# A nanobody against a β-propeller repeat protein

An arginine on a target loop offers a positive charge beside a largely hydrophobic run of β-strands. The target is a PQQ-binding-like beta-propeller repeat protein from [Kitasatospora] papulosa, possibly a single domain of it, and the binder is a nanobody. Every structure and binding effect here is computed, and none is measured.

Target sequence: GALLHTTNRDQEVGAVERATGKVLWRRSTEVQAGDGCPALTLSGSGRTLLAADASQVTAFAAADGRRLWKFQDIGAPAPDGAAVTAPYRVLAAGKTSVVVQRERAFYAFPVE

Starting nanobody: QVQLQESGGGLVQAGGSLRLSCKASGIILSTYVNTWYRQAPGKERELVALILPDGNTYTVDSVKGRFTISRDNVQNTVYLEMNNLKPEDTAVYYCNAFRNLGREEYWGQGTQVTVSS

Folding the sequences together gives this model.
């Protein structure tokens, strides 16, 4: 709609008003700087912004930036004992559900 | 007893089409993420496509534009429409349904698809 969602290398996400470029909100994902910008995906309703990186998936209210939840799988080591370095990837984000992938693992949970 | 039953596999010439079906009993498919996986001999099982409870879909790049996942909620059945088939699509195709962060998961027995050149 009227918002453009942005991200940067300092693990920040935000929204600007499309018509003016005015920054409407900015939030940290609370992840230390690492492998660049999180990848952004809007939910099917447009109300939830998902930010995915190598550490976690974070959900924000798209309009005002309020943090809704975050997800990370800290208890599942790789089968060969190696550290998991692949980022989370949002495969699909519907109106009510989202599926994320990390390597060969798939997770499904409510979008909000 | 939950069952996922695949059908519609077979032998087809390259360039041909098949439609796979996965009929469920014991669960309502539209409350799960429904997926198709495939496994070629000597390879690991890989995701092909998925459909969310709300009908939103995802298809992997290697088959995007050729394969389409859909669901008939009345018949409690998920489909995989496969067009322009290639020999590298040869695999056993598995239907899967999952929810609750993957903690609840069911698998079908698989159906063989063989694409001859």
């Amino acid at each position: 709609g009227a918002l453009l969602h942005t991200t940067n290398r300092d693990q920040e996400v935000g929204a600007v008003e499309r018509a003016t470029g005015k920054v409407l909100w900015r939030r940290s994902t609370e992840v230390q700087a690492g492998d660049g910008c999180p990848a952004l995906t809007l939910s099917g309703s447009g109300r939830t912004l998902l930010a995915a990186d190598a550490s976690q998936v974070t959900a924000f209210a798209a309009a005002d930036g309020r943090r809704l939840w975050k997800f990370q799988d800290i208890g599942a080591p790789a089968p060969d004992g190696a550290a998991v370095t692949a980022p989370y990837r949002v495969l699909a984000a519907g109106k009510t559900s989202v599926v994320v992938q990390r390597e060969r693992a798939f997770y499904a949970f409510p979008v909000e | 007893q939950v069952q996922l039953q695949e059908s519609g596999g077979g032998l087809v010439q390259a360039g041909g089409s098949l439609r796979l079906s996965c009929k469920a009993s014991g669960i309502i498919l539209s409350t799960y993420v429904n997926t198709w996986y495939r496994q070629a001999p000597g390879k690991e099982r890989e995701l092909v496509a998925l459909i969310l409870p709300d009908g939103n879909t995802y298809t992997v790049d290697s088959v995007k534009g050729r394969f389409t996942i859909s669901r008939d909620n009345v018949q409690n059945t998920v489909y995989l429409e496969m067009n322009n088939l290639k020999p590298e699509d040869t695999a056993v195709y598995y239907c899967n349904a999952f929810r609750n962060l993957g903690r609840e998961e069911y698998w079908g027995q698989g159906t063989q698809v063989t694409v001859s050149s």

Numbering is sequential along each chain, not by an antibody scheme. That arginine, target R104, forms a salt bridge with binder E44, while binder L47 rests on target F106. All mutations are in the binder, and each variant is compared with the parent sequence, the best design so far.

## CDR2 and CDR3 along the target's strands

The first variant combines N56V and L101H. In CDR2, N56 grazes target A92, A93 and G94; in CDR3, L101 lies against target F109 and forms a backbone hydrogen bond with target A108. The predicted effect on binding is an improvement, and both mutations are kept. V56 meets G94, H101 keeps leucine's contacts and adds a second hydrogen bond to the A108 backbone, and binder F98 reaches target Y107. Either mutation could be responsible.

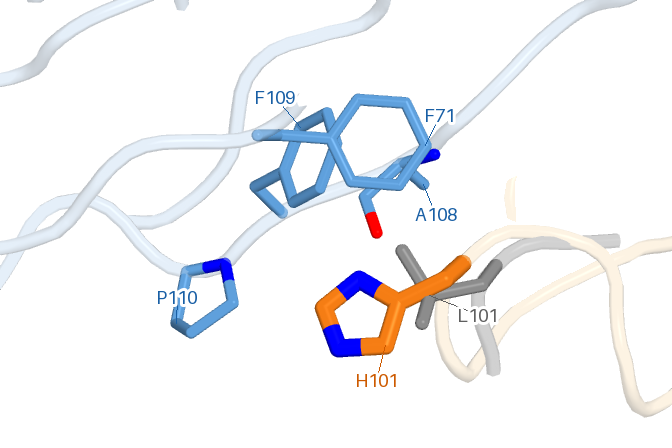
L101H near target F71, A108, F109 and P110, with the old side chain gray, the new one orange and target residues blue. These views use one predicted model apiece and draw its polar contacts as dashes; the text counts only contacts that most of the models share.

G102Y replaces a glycine that skims target F106 and A108. It is predicted to make the nanobody bind about the same, and is not adopted. The tyrosine finds no steady partner, and H101 loses its hold on target A108 and F109.

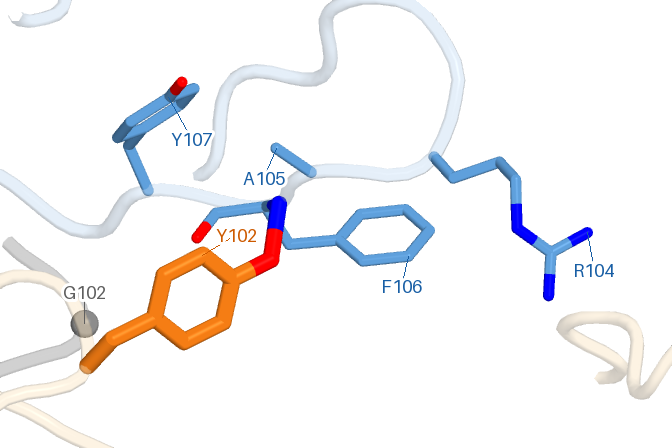
G102Y near target R104, A105, F106 and Y107.

L50P changes a CDR2 leucine resting on target V99. Modelled engagement of the target wanes. The nanobody sits differently, with P50 against target F106; proline may distort the strand supporting CDR2.

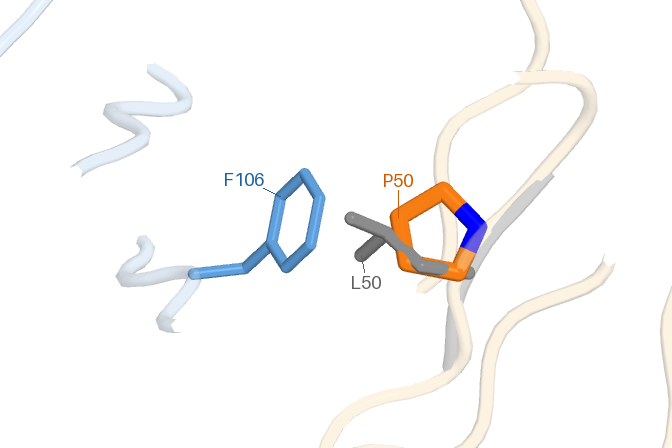
L50P near target F106, with the old binder laid onto the new pose.

L50M, P53V and F98N come together. L50 touches target V99, P53 grazes S97, and F98 covers V99, F106, Y107 and A108. Relative to the parent sequence, this is predicted to be a far poorer binder. No reliable pose emerges. Putting a polar amide on that hydrophobic patch may contribute, but it is not tested alone.

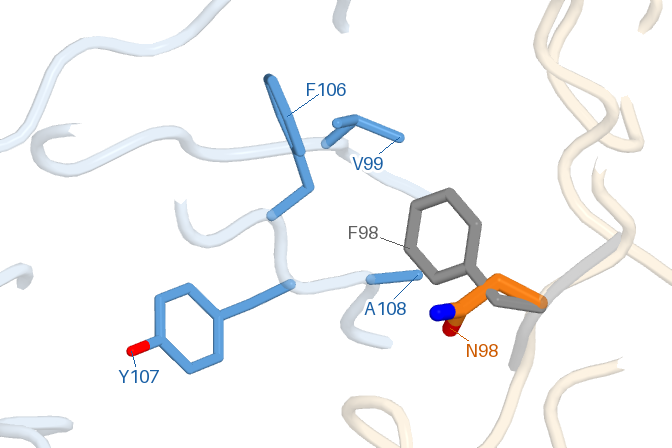
F98N near target V99, F106, Y107 and A108, laid onto the earlier design's pose.

## CDR3 and its CDR1 neighbours

R103G removes a CDR3 arginine with no steady target contact. The variant behaves as an improved binder in the prediction and becomes the parent sequence. Glycine makes no steady contact either, but H101 gains target F71 and Y107 while giving up its extra hydrogen bond. A more flexible loop may let the histidine settle among these rings.

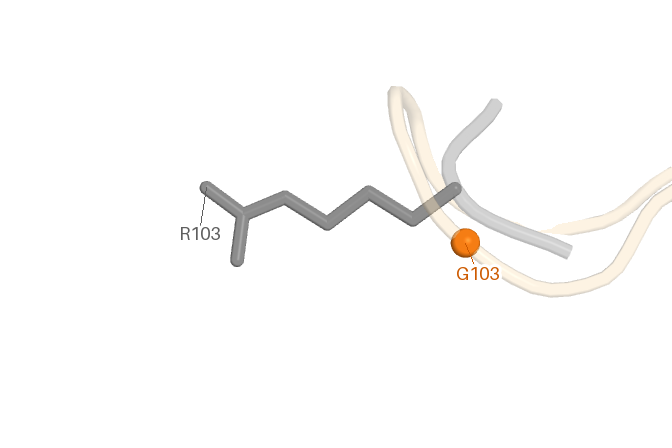
R103G, with no target residue close enough to draw.

I28T and N34T alter CDR1 residues without steady contacts, alongside F98I, whose phenylalanine touches target F106, Y107 and A108. The computed effect is an improvement, and all three carry forward. Neither threonine engages the target, and I98 only brushes A108. Binder D54 gains contact with target K95, while binder L52 leaves target V99. These contacts do not readily explain the gain.

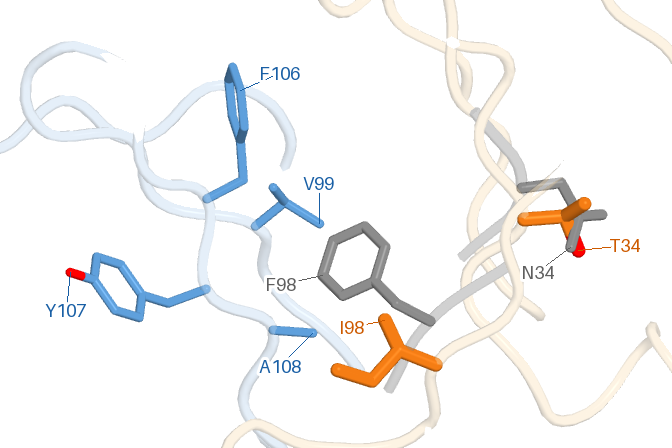
F98I and N34T near target V99, F106, Y107 and A108.

H101M replaces the histidine that touches target F71, Y107 and F109 and bonds to the A108 backbone. The nanobody is predicted to bind worse. Methionine keeps all these contacts, so the cause is unclear; a compact, flat ring may fit better than a flexible chain.

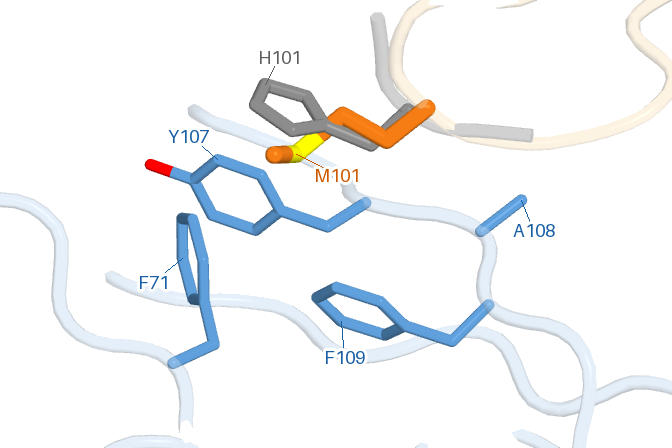
H101M near target F71, Y107, A108 and F109.

## CDR2 at the target's glycine–lysine loop

P53I, D54E and Y58F arrive together. P53 skims target T96 and S97, D54 contacts G94 and K95 and hydrogen-bonds to the K95 backbone, and Y58 rests on L91. Predicted engagement falls sharply, and the model cannot place the binder with confidence. Losing proline's rigidity or lengthening the acid could upset the turn, though no mutation is isolated.

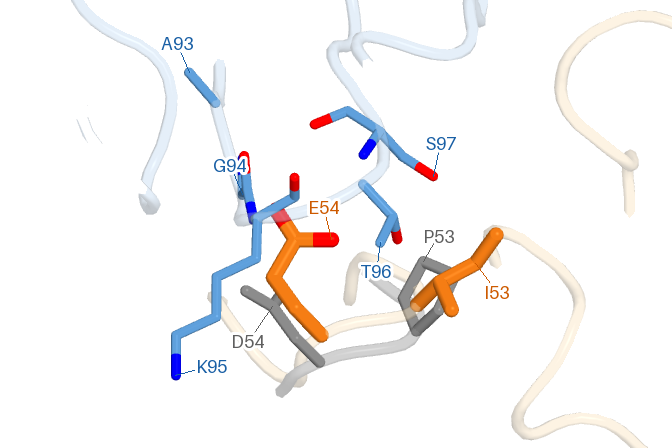
D54E and P53I near target A93 through S97, laid onto the earlier design's pose.

## The middle of CDR3

N100S shortens an asparagine that lightly touches target A108, F109 and P110. The result is predicted to be an equivalent binder, and N100 stays. Serine still brushes A108 and P110, suggesting the amide adds little.

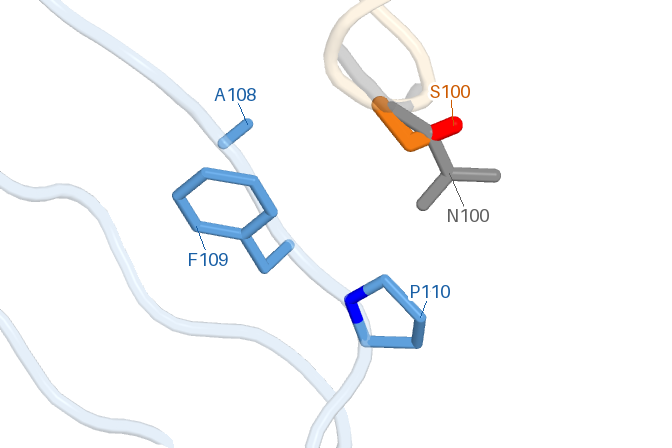
N100S near target A108, F109 and P110.

R99L changes a binder arginine that only grazes target A108. In the model, the variant binds much like the parent sequence, which is retained. Leucine has no steady contact, and the charge appears dispensable.

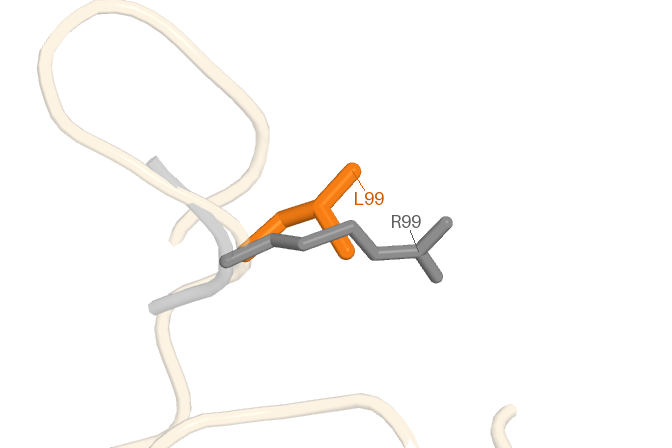
R99L, with no target residue close enough to draw.

G102Y returns, with the glycine now lacking any steady contact. Its predicted effect is an improvement, and it is kept. Y102 meets target F71, ring against ring. The same mutation was neutral earlier, so the intervening changes, perhaps the adjacent R103G, seem to bring F71 within reach.

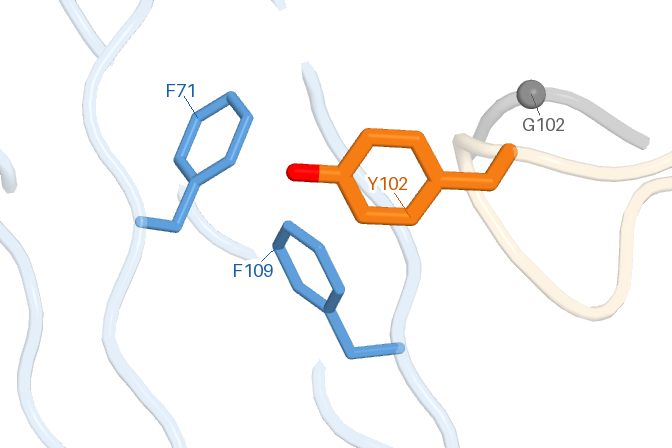
G102Y near target F71 and F109.

I98F, H101L and Y102G restore three starting residues. I98 touches target A108, H101 holds its aromatic contacts and backbone bond, and Y102 touches F71. The nanobody is predicted to bind far worse. F98 regains target F106 and Y107, but L101 lacks the F109 contact and the A108 bond, G102 leaves F71, and CDR2 contacts rearrange. Losing the grip at 101 and 102 plausibly outweighs what phenylalanine recovers.

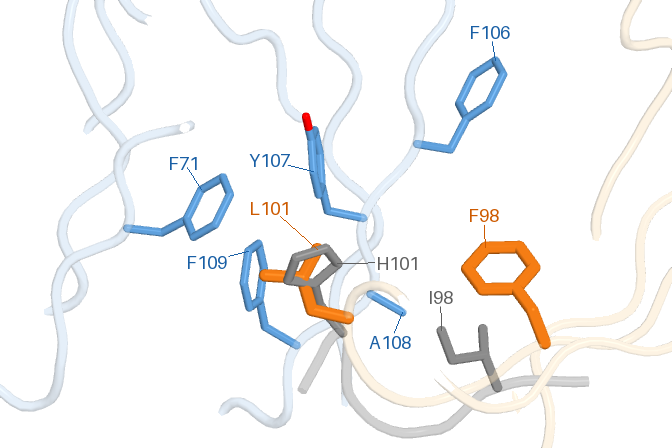
H101L and I98F near target F71 and F106 through F109.

## CDR2 and CDR3 across the sheet

L52P, V56P and I98P replace residues that respectively rest on target A92 and A93, skim A93 and G94, and touch A108. Computed engagement drops steeply, with no dependable pose. Proline restricts the backbone and lacks an amide hydrogen, so three at once may deform the binding loops.

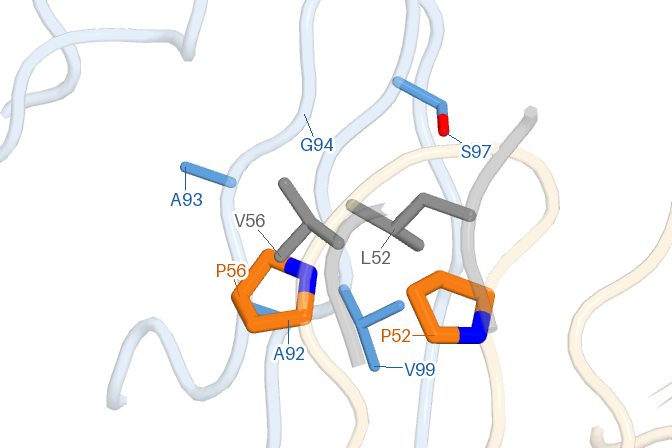
L52P and V56P near target A92, A93, G94, S97 and V99.

R99M and N100M are paired; R99 grazes target A108, F109 and P110, and N100 rests on P110. They yield a far poorer predicted binder. M99 brushes A108, M100 keeps P110, and binder R45 gains a backbone hydrogen bond with target R104. However, binder P53, D54 and H101 lose their packing against target S97, K95 and F71, respectively, suggesting a shift across the interface. The earlier neutral changes here do not reveal which methionine is responsible.

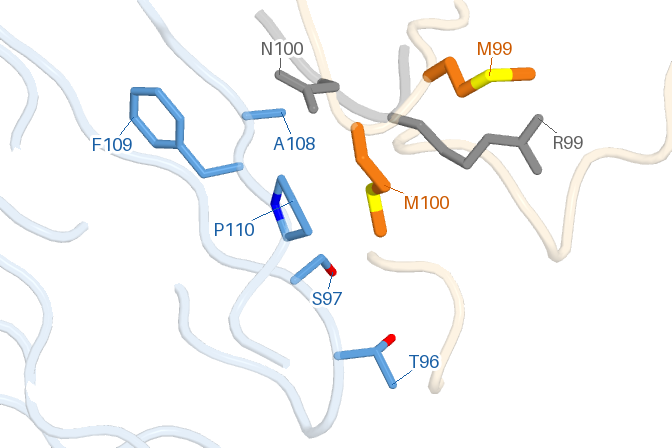
N100M and R99M near target T96, S97, A108, F109 and P110.

H101W enlarges the ring lying against target F71, Y107 and F109. The variant behaves as a compromised binder in the model. Tryptophan retains those contacts and the A108 backbone bond, but binder N100 loses target P110 and binder Y102 loses F71. Its bulk probably displaces its neighbours.

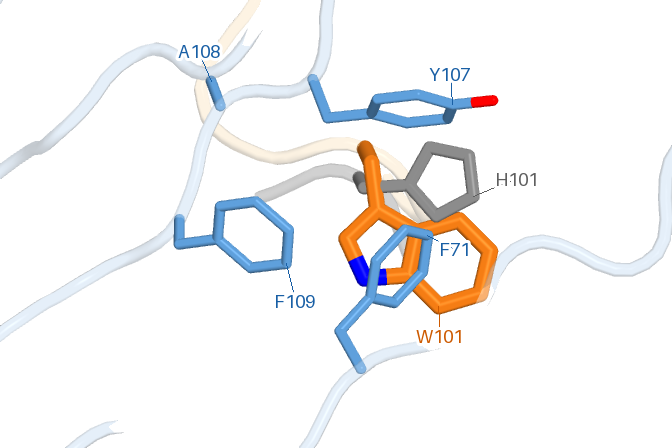
H101W near target F71, Y107, A108 and F109.

## CDR1 against target V99

V33Y accompanies R99M. Binder V33 sits on target V99, while binder R99 skims target A108 through P110. The predicted effect is a large reduction in binding. Y33 reaches both V99 and A108, and M99 has no steady partner. Binder Y37, P53 and D54 lose their packing against target F106, S97 and K95. Tyrosine may wedge the surfaces apart, although the P53 and D54 losses also occur in the other R99M variant.

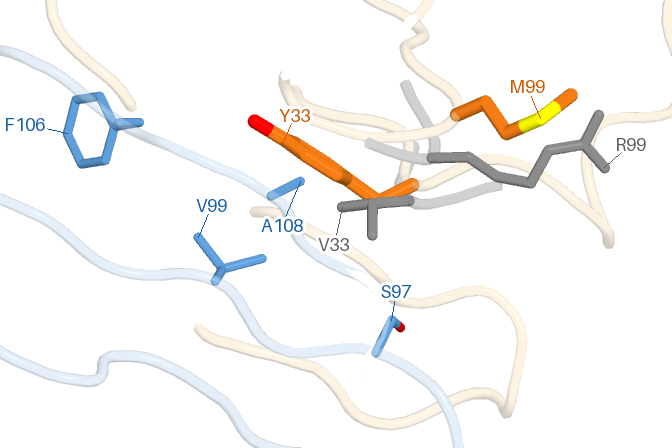
V33Y and R99M near target S97, V99, F106 and A108.

V33T puts a hydroxyl in place of one methyl on the valine touching target V99. The nanobody is predicted to bind far worse. T33 only grazes target S97 and V99. Since the two side chains are similar in size, polarity at a hydrophobic contact is the likely cost.

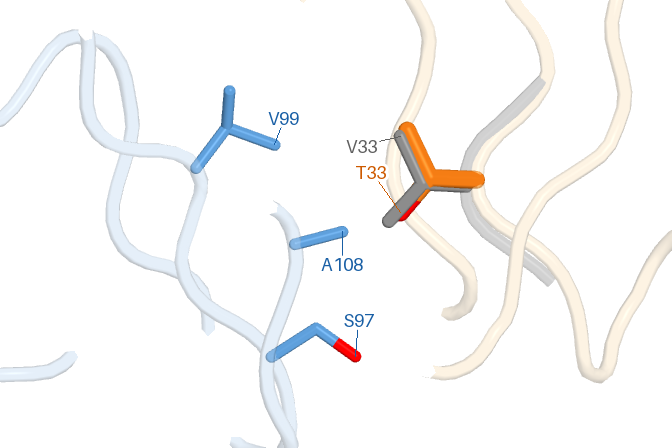
V33T near target S97, V99 and A108.

## What the target asks of a binder

The best design carries I28T, N34T, N56V, F98I, L101H, G102Y and R103G. It is predicted to bind far better than the starting nanobody, with a confidently modelled interface.

Final nanobody: QVQLQESGGGLVQAGGSLRLSCKASGITLSTYVTTWYRQAPGKERELVALILPDGVTYTVDSVKGRFTISRDNVQNTVYLEMNNLKPEDTAVYYCNAIRNHYGEEYWGQGTQVTVSS

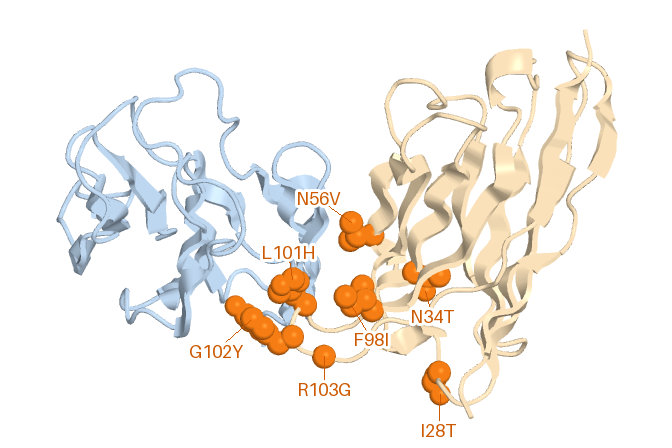
The final complex, with the target pale blue, the binder pale orange and side chains differing from the start shown as orange spheres.

The predictions favor a compact ring at binder 101, histidine over methionine or tryptophan, set among target F71, Y107 and F109 with its backbone bonded to A108. Beside it they favor glycine at 103 and, in that setting, tyrosine at 102 against F71. Target V99 is best met by nonpolar side chains, binder V33 and L50.

In CDR2, the favored design keeps L52 on target A92 and A93, P53 on S97, D54 bonded to the K95 backbone and Y58 on L91, though none is tested singly. Framework Y37 and L47 cover target F106, and E44 pairs with R104; these are never varied.

Binder 98 needs no aromatic ring in this background, and 99 and 100 tolerate leucine and serine individually. The predictions argue against a polar residue at 33, new prolines in CDR2, paired methionines at 99 and 100, and extra bulk at 101.